Side-chain preferences at the interface of a minibinder with ribosomal protein uS5

An arginine on an exposed strand marked the binding site, offering a partner both its backbone and a long, positively charged side chain. Beside it, hydrophobic strand residues and a neighbouring helix formed a largely nonpolar surface. The target was small ribosomal subunit protein uS5 from Gammaproteobacteria, and the binder was a helical protein of 83 residues. All structures and effects on binding described here came from computation, not experiment.

Target sequence: MEFIEKLISIKRVSKTVKGGRIFSFSSLTVVGNQNGKVGFGYGKSKEAPISIQKSINNAYKNIIDIYINSNKSIYYESYGKYIKSKVLIKPSKGTGIIAGNTVRLIFQLSGIKNIITKIYGSTNPINVVKATIIAIKKIKSIQYLSRKRNKNIKYLLINK

Starting binder sequence: SARRRYLERLRRMLERARRGGSARELFIILSLLTGRDPKGVESFAEEPVKAFFDSMPNEDMTQDQLIERAEKLFERLEAAARQ

Modelled complex:
């Protein structure tokens, strides 16, 4: 599957220094193959196109797996927190992607077709992405869980 | 002319980006506007392009919002080329 690259956001950042004002551009990009692989990257440069290029390159360095169930959703509910951004993700069926623009792009490029998401606290795009990635990483593959079966299964059965 | 070929290339890139463009296409579009064209075509209208980058907001702008701003700049560049 070919990777798709989408710009989540770009903004101009200015800083006042002794000689006047200087500014730069920061870009946040998500990449994904629509088949369980997604990554995000941040880029900053004095030139806007270079910030985008850097964000693309960095996104390919941070690719993670997302495990997709038969309903084209995640396997179970998960929660991620980064600084003041909190993201809850829930499996669903027949709903489409219920998410804000930032989180929608992540799941669209991952190959998820059905998911319910909620953001609590700060909506800063960088922090929201990082919180979402934390939530995704908590959802382990069936193969990984079966290798951990005695300790993790026992905990799940007791705490259910 | 080189100027018209430059404008036609930019128009095609913007149309592609509007129909579901990628971050890489936006990189190319902004590179053309800054004069970093790999084909060596230089900018022909320095003041509107400089204003475009100088007026970019310090708030997060989406891919679609960036494309819309670039389209408005393109319309000005095209109108200037007719004179």
């Amino acid at each position: 599957m070919e990777f798709i690259e989408k710009l989540i956001s770009i903004k101009r950042v200015s800083k006042t220094v002794k000689g006047g004002r200087i500014f730069s551009f920061s870009s946040l990009t998500v990449v994904g193959n629509q088949n369980g692989k997604v990554g995000f990257g941040y880029g900053k440069s004095k030139e806007a196109p270079i910030s985008i290029q850097k964000s693309i390159n960095n996104a390919y360095k941070n690719i993670i797996d997302i495990y997709i169930n038969s309903n084209k959703s995640i396997y179970y509910e998960s929660y991620g927190k980064y600084i003041k951004s909190k993201v809850l993700i829930k499996p669903s069926k027949g709903t489409g992607i219920i998410a804000g623009n930032t989180v929608r792009l992540i799941f669209q490029l991952s190959g998820i077709k059905n998911i319910i998401t909620k953001i609590y606290g700060s909506t800063n795009p960088i922090n929201v992405v990082k919180a979402t990635i934390i939530a995704i990483k908590k959802i382990k593959s069936i193969q990984y869980l079966s290798r951990k079966r005695n300790k993790n299964i026992k905990y799940l059965l007791i705490n259910k | 002319s080189a100027r018209r070929r430059y404008l036609e290339r930019l128009r095609r890139m913007l149309e592609r980006a509007r129909r579901g463009g990628s971050a890489r296409e936006l990189f190319i579009i902004l590179s053309l506007l800054t004069g970093r064209d790999p084909k060596g075509v230089e900018s022909f209208a320095e003041e509107p392009v400089k204003a475009f980058f100088d007026s970019m907001p310090n708030e997060d702008m989406t891919q679609d919002q960036l494309i819309e701003r670039a389209e408005k700049l393109f319309e000005r560049l095209e109108a200037a080329a007719r004179q």

In the starting model, the binder's second helix lay against target L7 and the helical stretch from A48 to I56. Its third helix and the following loop met target F25 and the strand running from S9 to the arginine, R12. Each mutant was made from, and compared with, the best design so far. Swaps always refer to binder residues.

For binding to the target, D54Q was predicted to be inconsequential. Position 54, in the third helix, made a backbone hydrogen bond to target R12 with either residue. The aspartate's charge therefore appeared dispensable, and the swap was not kept.

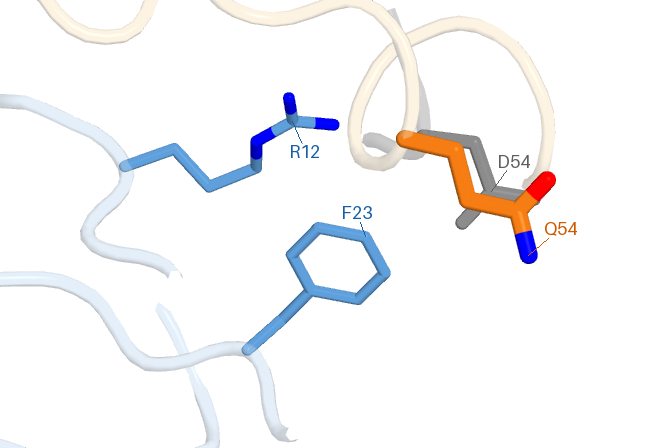
D54Q near target R12 and F23, with the old side chain in gray, the new one in orange and target residues in blue. Here and below, any dashes link polar atoms that lie close in one sampled model; a bond that most other predictions lack is treated as absent in the text.

With L26Q+E59K, the modelled complex seemed far more loosely bound. Binder L26, in the second helix, had rested against target L7, whereas glutamine only grazed L7 and I52. Loop position 59 stayed at the margin of target I10 and K11. Lost hydrophobic packing was a plausible cause, although the new lysine near K11 may have contributed.

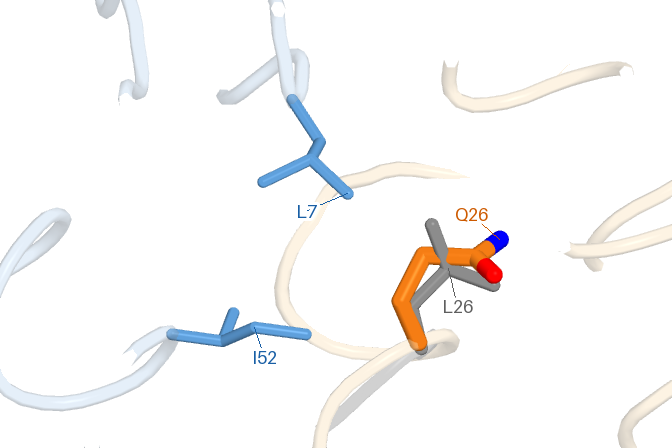
L26Q beside target L7 and I52.

R24E+M61G yielded a binder predicted to grip the target much less firmly, though its position on the target could not be modelled reliably. R24, in the second helix, had formed a salt bridge with target E5 and leaned on I56. M61, in the loop, had paired its backbone with target I10 and covered that side chain. Glutamate would be expected to repel E5, and glycine to uncover I10 and loosen the loop, but the two effects could not be separated.

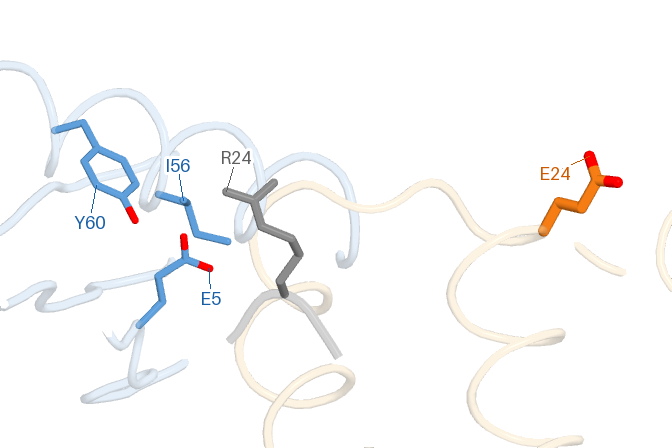
R24E with target E5, I56 and Y60, the mutant laid onto the earlier design's pose.

In the T62D mutant, the predicted interaction with the target was strengthened. The loop threonine had only brushed target I8, and aspartate came similarly lightly against I8, S9 and N101. These faint contacts did not explain the gain. T62D was carried forward in the new best design so far.

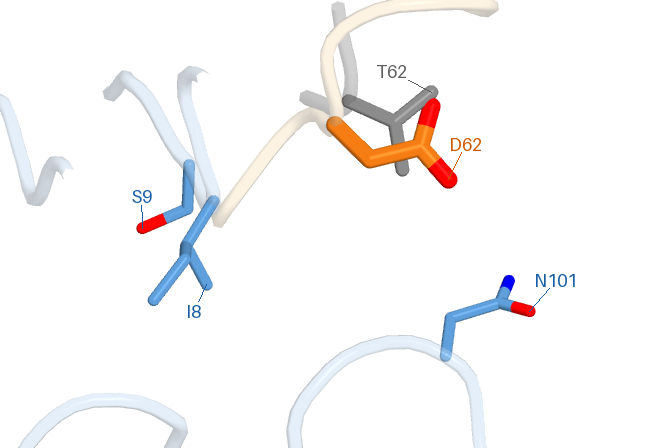
T62D near target I8, S9 and N101.

M56Q was computed to be very harmful to binding. The loop methionine had lain against target I10 and F25 while its backbone hydrogen-bonded to R12, and glutamine kept no consistent contact. Binder D54 and P57 also lost their bonds to R12, and T34 left target P49. New contacts from binder F53 to R12 and from D60 to target K11 did not compensate. A polar amide apparently suited this hydrophobic patch poorly, unsettling the loop around it.

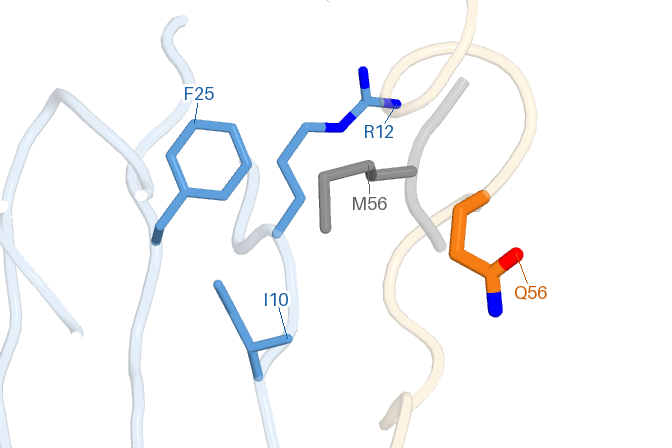
M56Q with target I10, R12 and F25.

With M61N, the complex seemed more loosely bound in the prediction. Asparagine retained the backbone pairing with target I10 and added a hydrogen bond to that residue's backbone, but gave up methionine's nonpolar contact. Binder M56 also left I10 and came against R12, while binder L66 met I10. The extra hydrogen bond seemed a poor trade for the original hydrophobic cover.

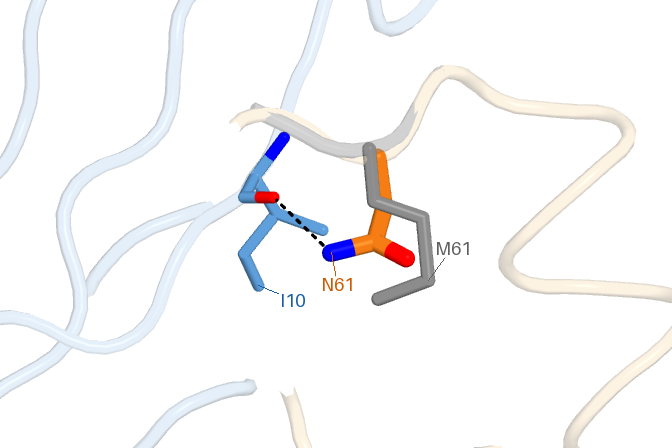
M61N beside target I10.

A23W gave a binder expected to hold the target far less firmly, and no dependable bound arrangement emerged. A23, in the second helix, had nestled among target E5, K6, L7 and I56, close enough to form a backbone-to-backbone hydrogen bond with E5. Tryptophan was probably too large for so close an approach.

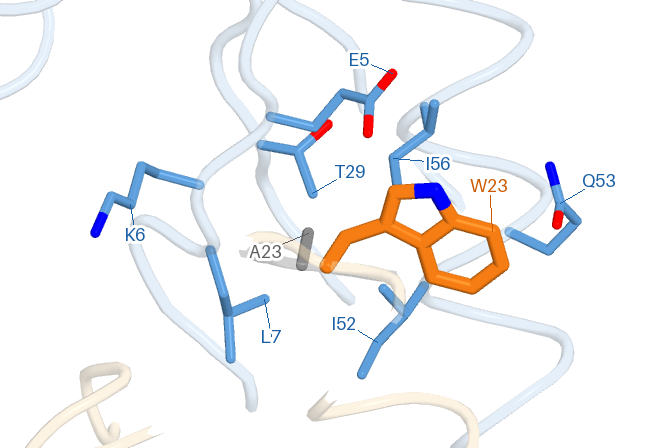
A23W among target E5, K6, L7, T29, I52, Q53 and I56.

In the N58E+Q63A mutant, the modelled interaction was strengthened. Loop residue N58 had merely skirted target K11 and R12. Glutamate instead lay along R12, formed salt bridges with R12 and R21, and hydrogen-bonded to S14, while binder D60 gained a salt bridge to K11. In the fourth helix, Q63A gave up a hydrogen bond to the backbone of target L7. The longer reach at position 58 offered a reasonable explanation, but neither swap was tested alone. Both joined T62D in the best design so far.

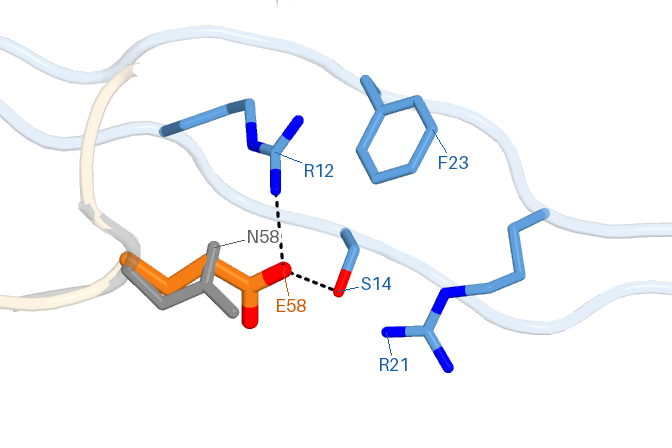
N58E with target R12, S14, R21 and F23.

The prediction for A23D+E59D was of severe harm to binding. D23 kept the backbone bond to target E5 and gained a salt bridge to K6 and a hydrogen bond to the backbone of L7. However, it lost alanine's snug fit against E5, L7 and I56. Binder R24 and L26 also lost their hold on I56 and L7, respectively, and G20 its bond to K6. Position 59 remained peripheral, so a charge in the tight, partly nonpolar space at position 23 was the likelier, though unproven, cause.

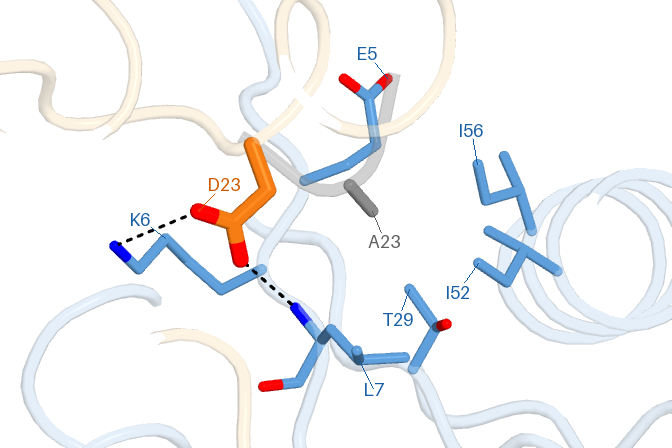
A23D among target E5, K6, L7, T29, I52 and I56.

With F27A+M56I, the predicted complex seemed much more loosely bound. F27, in the second helix, had spanned target P49, I52 and Q53, and alanine made no lasting contact. I56 of the binder still reached target F25 but lost methionine's contacts with I10 and R12. The binder shifted, separating its L30, T34 and M61 from target A48, P49 and I10, respectively. Both hydrophobic patches had been altered, so neither swap could be blamed alone.

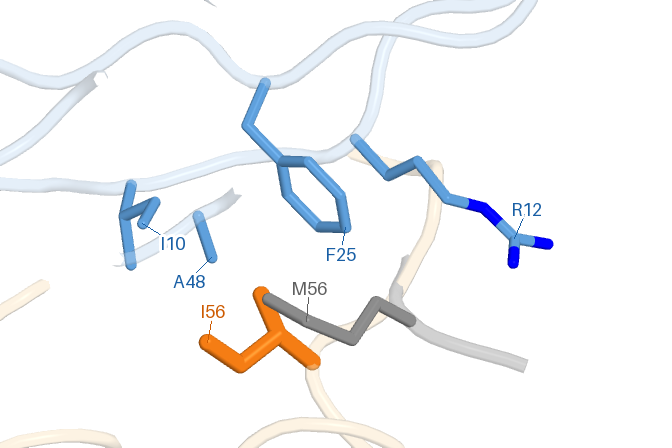
M56I with target I10, R12, F25 and A48.

F27A+K72G produced a binder computed to grip far less firmly, with its placement left uncertain. The aromatic ring was again removed from the target helix, while K72, in the binder's fourth helix, had made no persistent contact with the target. The recurrence pointed to F27 as an anchor, although glycine could also have destabilised the fourth helix.

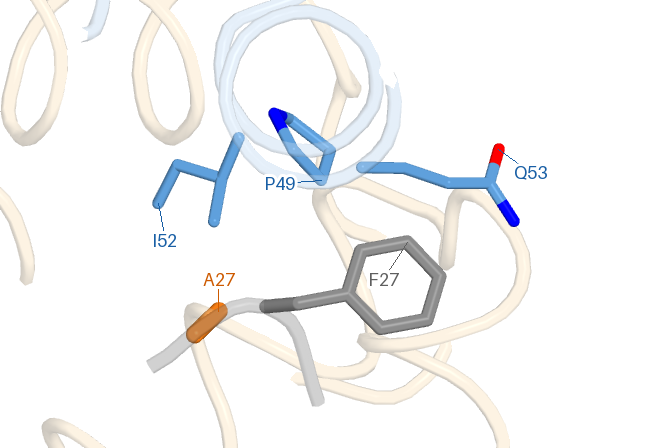
F27A with target P49, I52 and Q53, the mutant laid onto the earlier design's pose.

In the G20D mutant, the predicted interaction was essentially preserved. This residue, at the end of the first helix, retained its backbone hydrogen bond to target K6, which required no particular side chain. The salt bridge between binder D60 and target K11 disappeared without evident cost. The swap was not adopted.

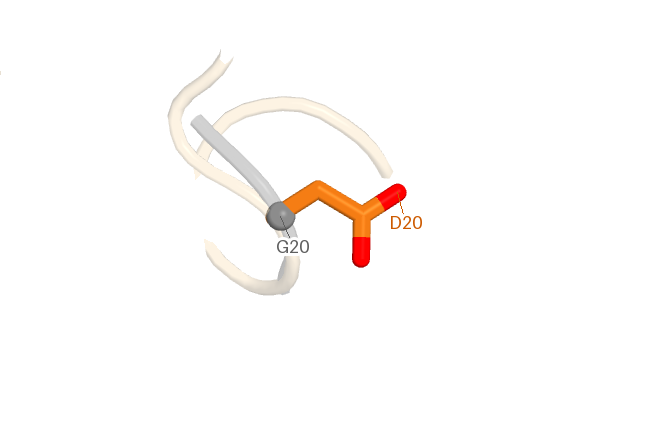
G20D, with no target residue close enough to be drawn.

For modelled binding, S55A+E58Q was of little consequence. Alanine removed the slight contact of S55, in the third helix, with target R12. Q58 lost the salt bridges to R12 and R21 but still lay along R12 and hydrogen-bonded to S14, and binder M56 gained contact with R12. Length and hydrogen bonding thus seemed to matter more than charge at position 58. The best design so far stayed unchanged.

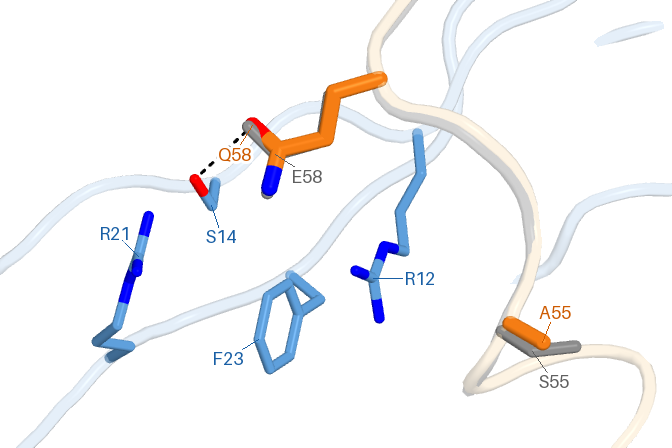
S55A+E58Q near target R12, S14, R21 and F23.

With A23L, the computed complex seemed more loosely bound. Leucine kept all of alanine's contacts and additionally reached target T29 and I52, but binder R24 lost contact with target I56, and F27 with Q53. The added bulk probably eased the second helix away from the target, a milder version of the crowding inferred for tryptophan.

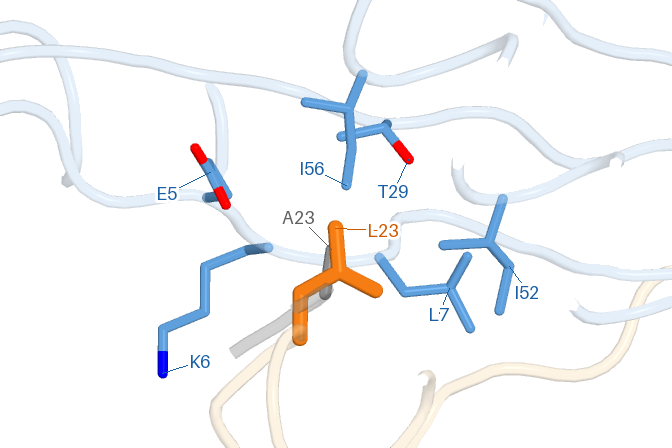
A23L among target E5, K6, L7, T29, I52 and I56.

L30A yielded a binder predicted to grip less firmly. In the second helix, leucine had covered target A48 and P49, whereas alanine reached only P49. The shorter side chain presumably left part of this nonpolar surface unfilled.

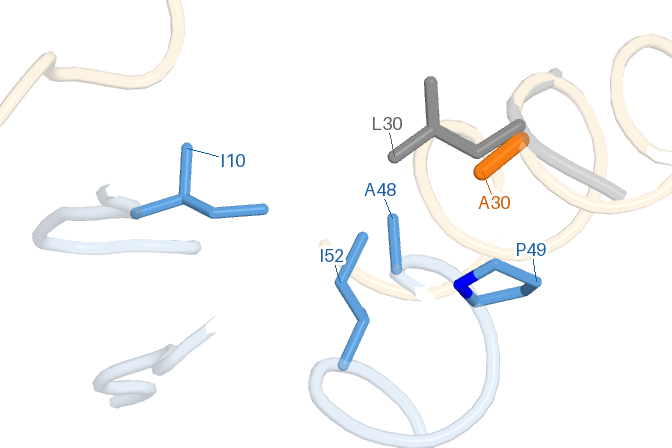
L30A with target I10, A48, P49 and I52.

In the M61F mutant, the interaction was expected to be largely preserved. Phenylalanine maintained both the backbone pairing and the side-chain contact with target I10, and extended to K11. Binder D60 and A63 also settled against target K11 and L7, respectively. Unlike asparagine, another large hydrophobic residue could apparently stand in for methionine, but it brought no clear advantage and was not kept.

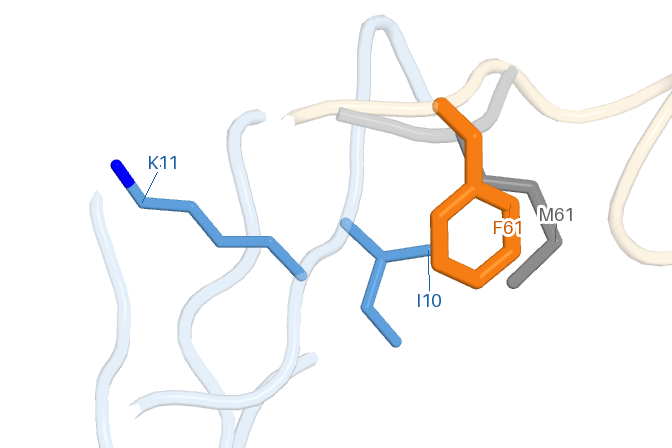
M61F beside target I10 and K11.

D54A+P57G was predicted to be very harmful, and the model could not settle on a trustworthy complex. Both binder residues had hydrogen-bonded to target R12 through backbone atoms, which the swaps left in place. Since position 54 had tolerated glutamine, the likelier cause was that glycine freed a loop previously braced by proline, although an effect of the alanine could not be excluded.

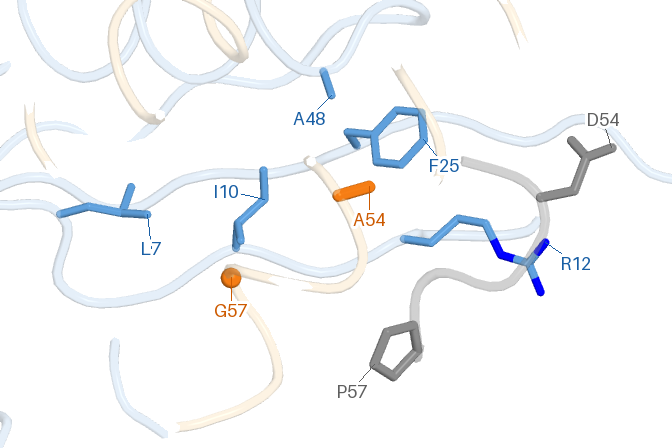
D54A+P57G with target L7, I10, R12, F25 and A48, the mutant laid onto the earlier design's pose.

The best design overall carried N58E+T62D+Q63A. It was predicted to bind far better than the starting design, and its interface was modelled with confidence.

Final binder sequence: SARRRYLERLRRMLERARRGGSARELFIILSLLTGRDPKGVESFAEEPVKAFFDSMPEEDMDADQLIERAEKLFERLEAAARQ

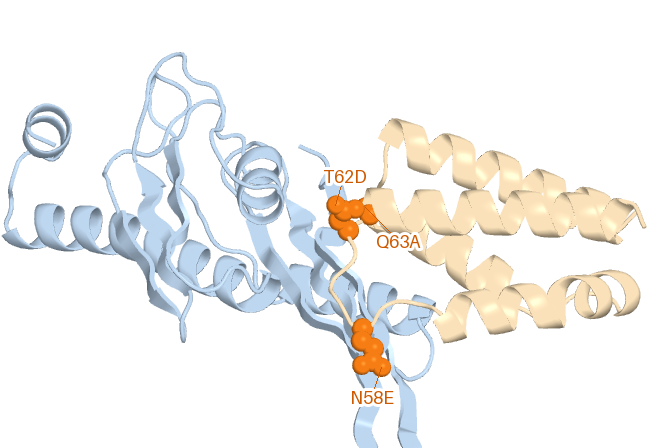
The whole final complex, with the target in pale blue, the binder in pale orange and the side chains that differ from the start as orange spheres.

Taken together, the predictions favored a binder that covered both hydrophobic patches of uS5 while pairing with its exposed backbone. Against target L7 and the helix from A48 to I56, they favored a small alanine at binder position 23 and leucine at 30. Mutants with combined swaps also supported L26, F27 and the R24 salt bridge to target E5. Against target I10 and F25, they favored methionine at 56 and a large hydrophobic residue, methionine or phenylalanine, at 61, in a loop probably steadied by P57. Target R12 and S14 were well served by a long polar side chain at 58, either glutamate or glutamine, and aspartate was preferred to threonine at 62. Positions 20 and 54, which bonded through their backbones, tolerated the single swaps tried. The changes to avoid were bulk or, probably, charge at 23, and smaller or polar replacements for the hydrophobic anchors, even where these brought new hydrogen bonds.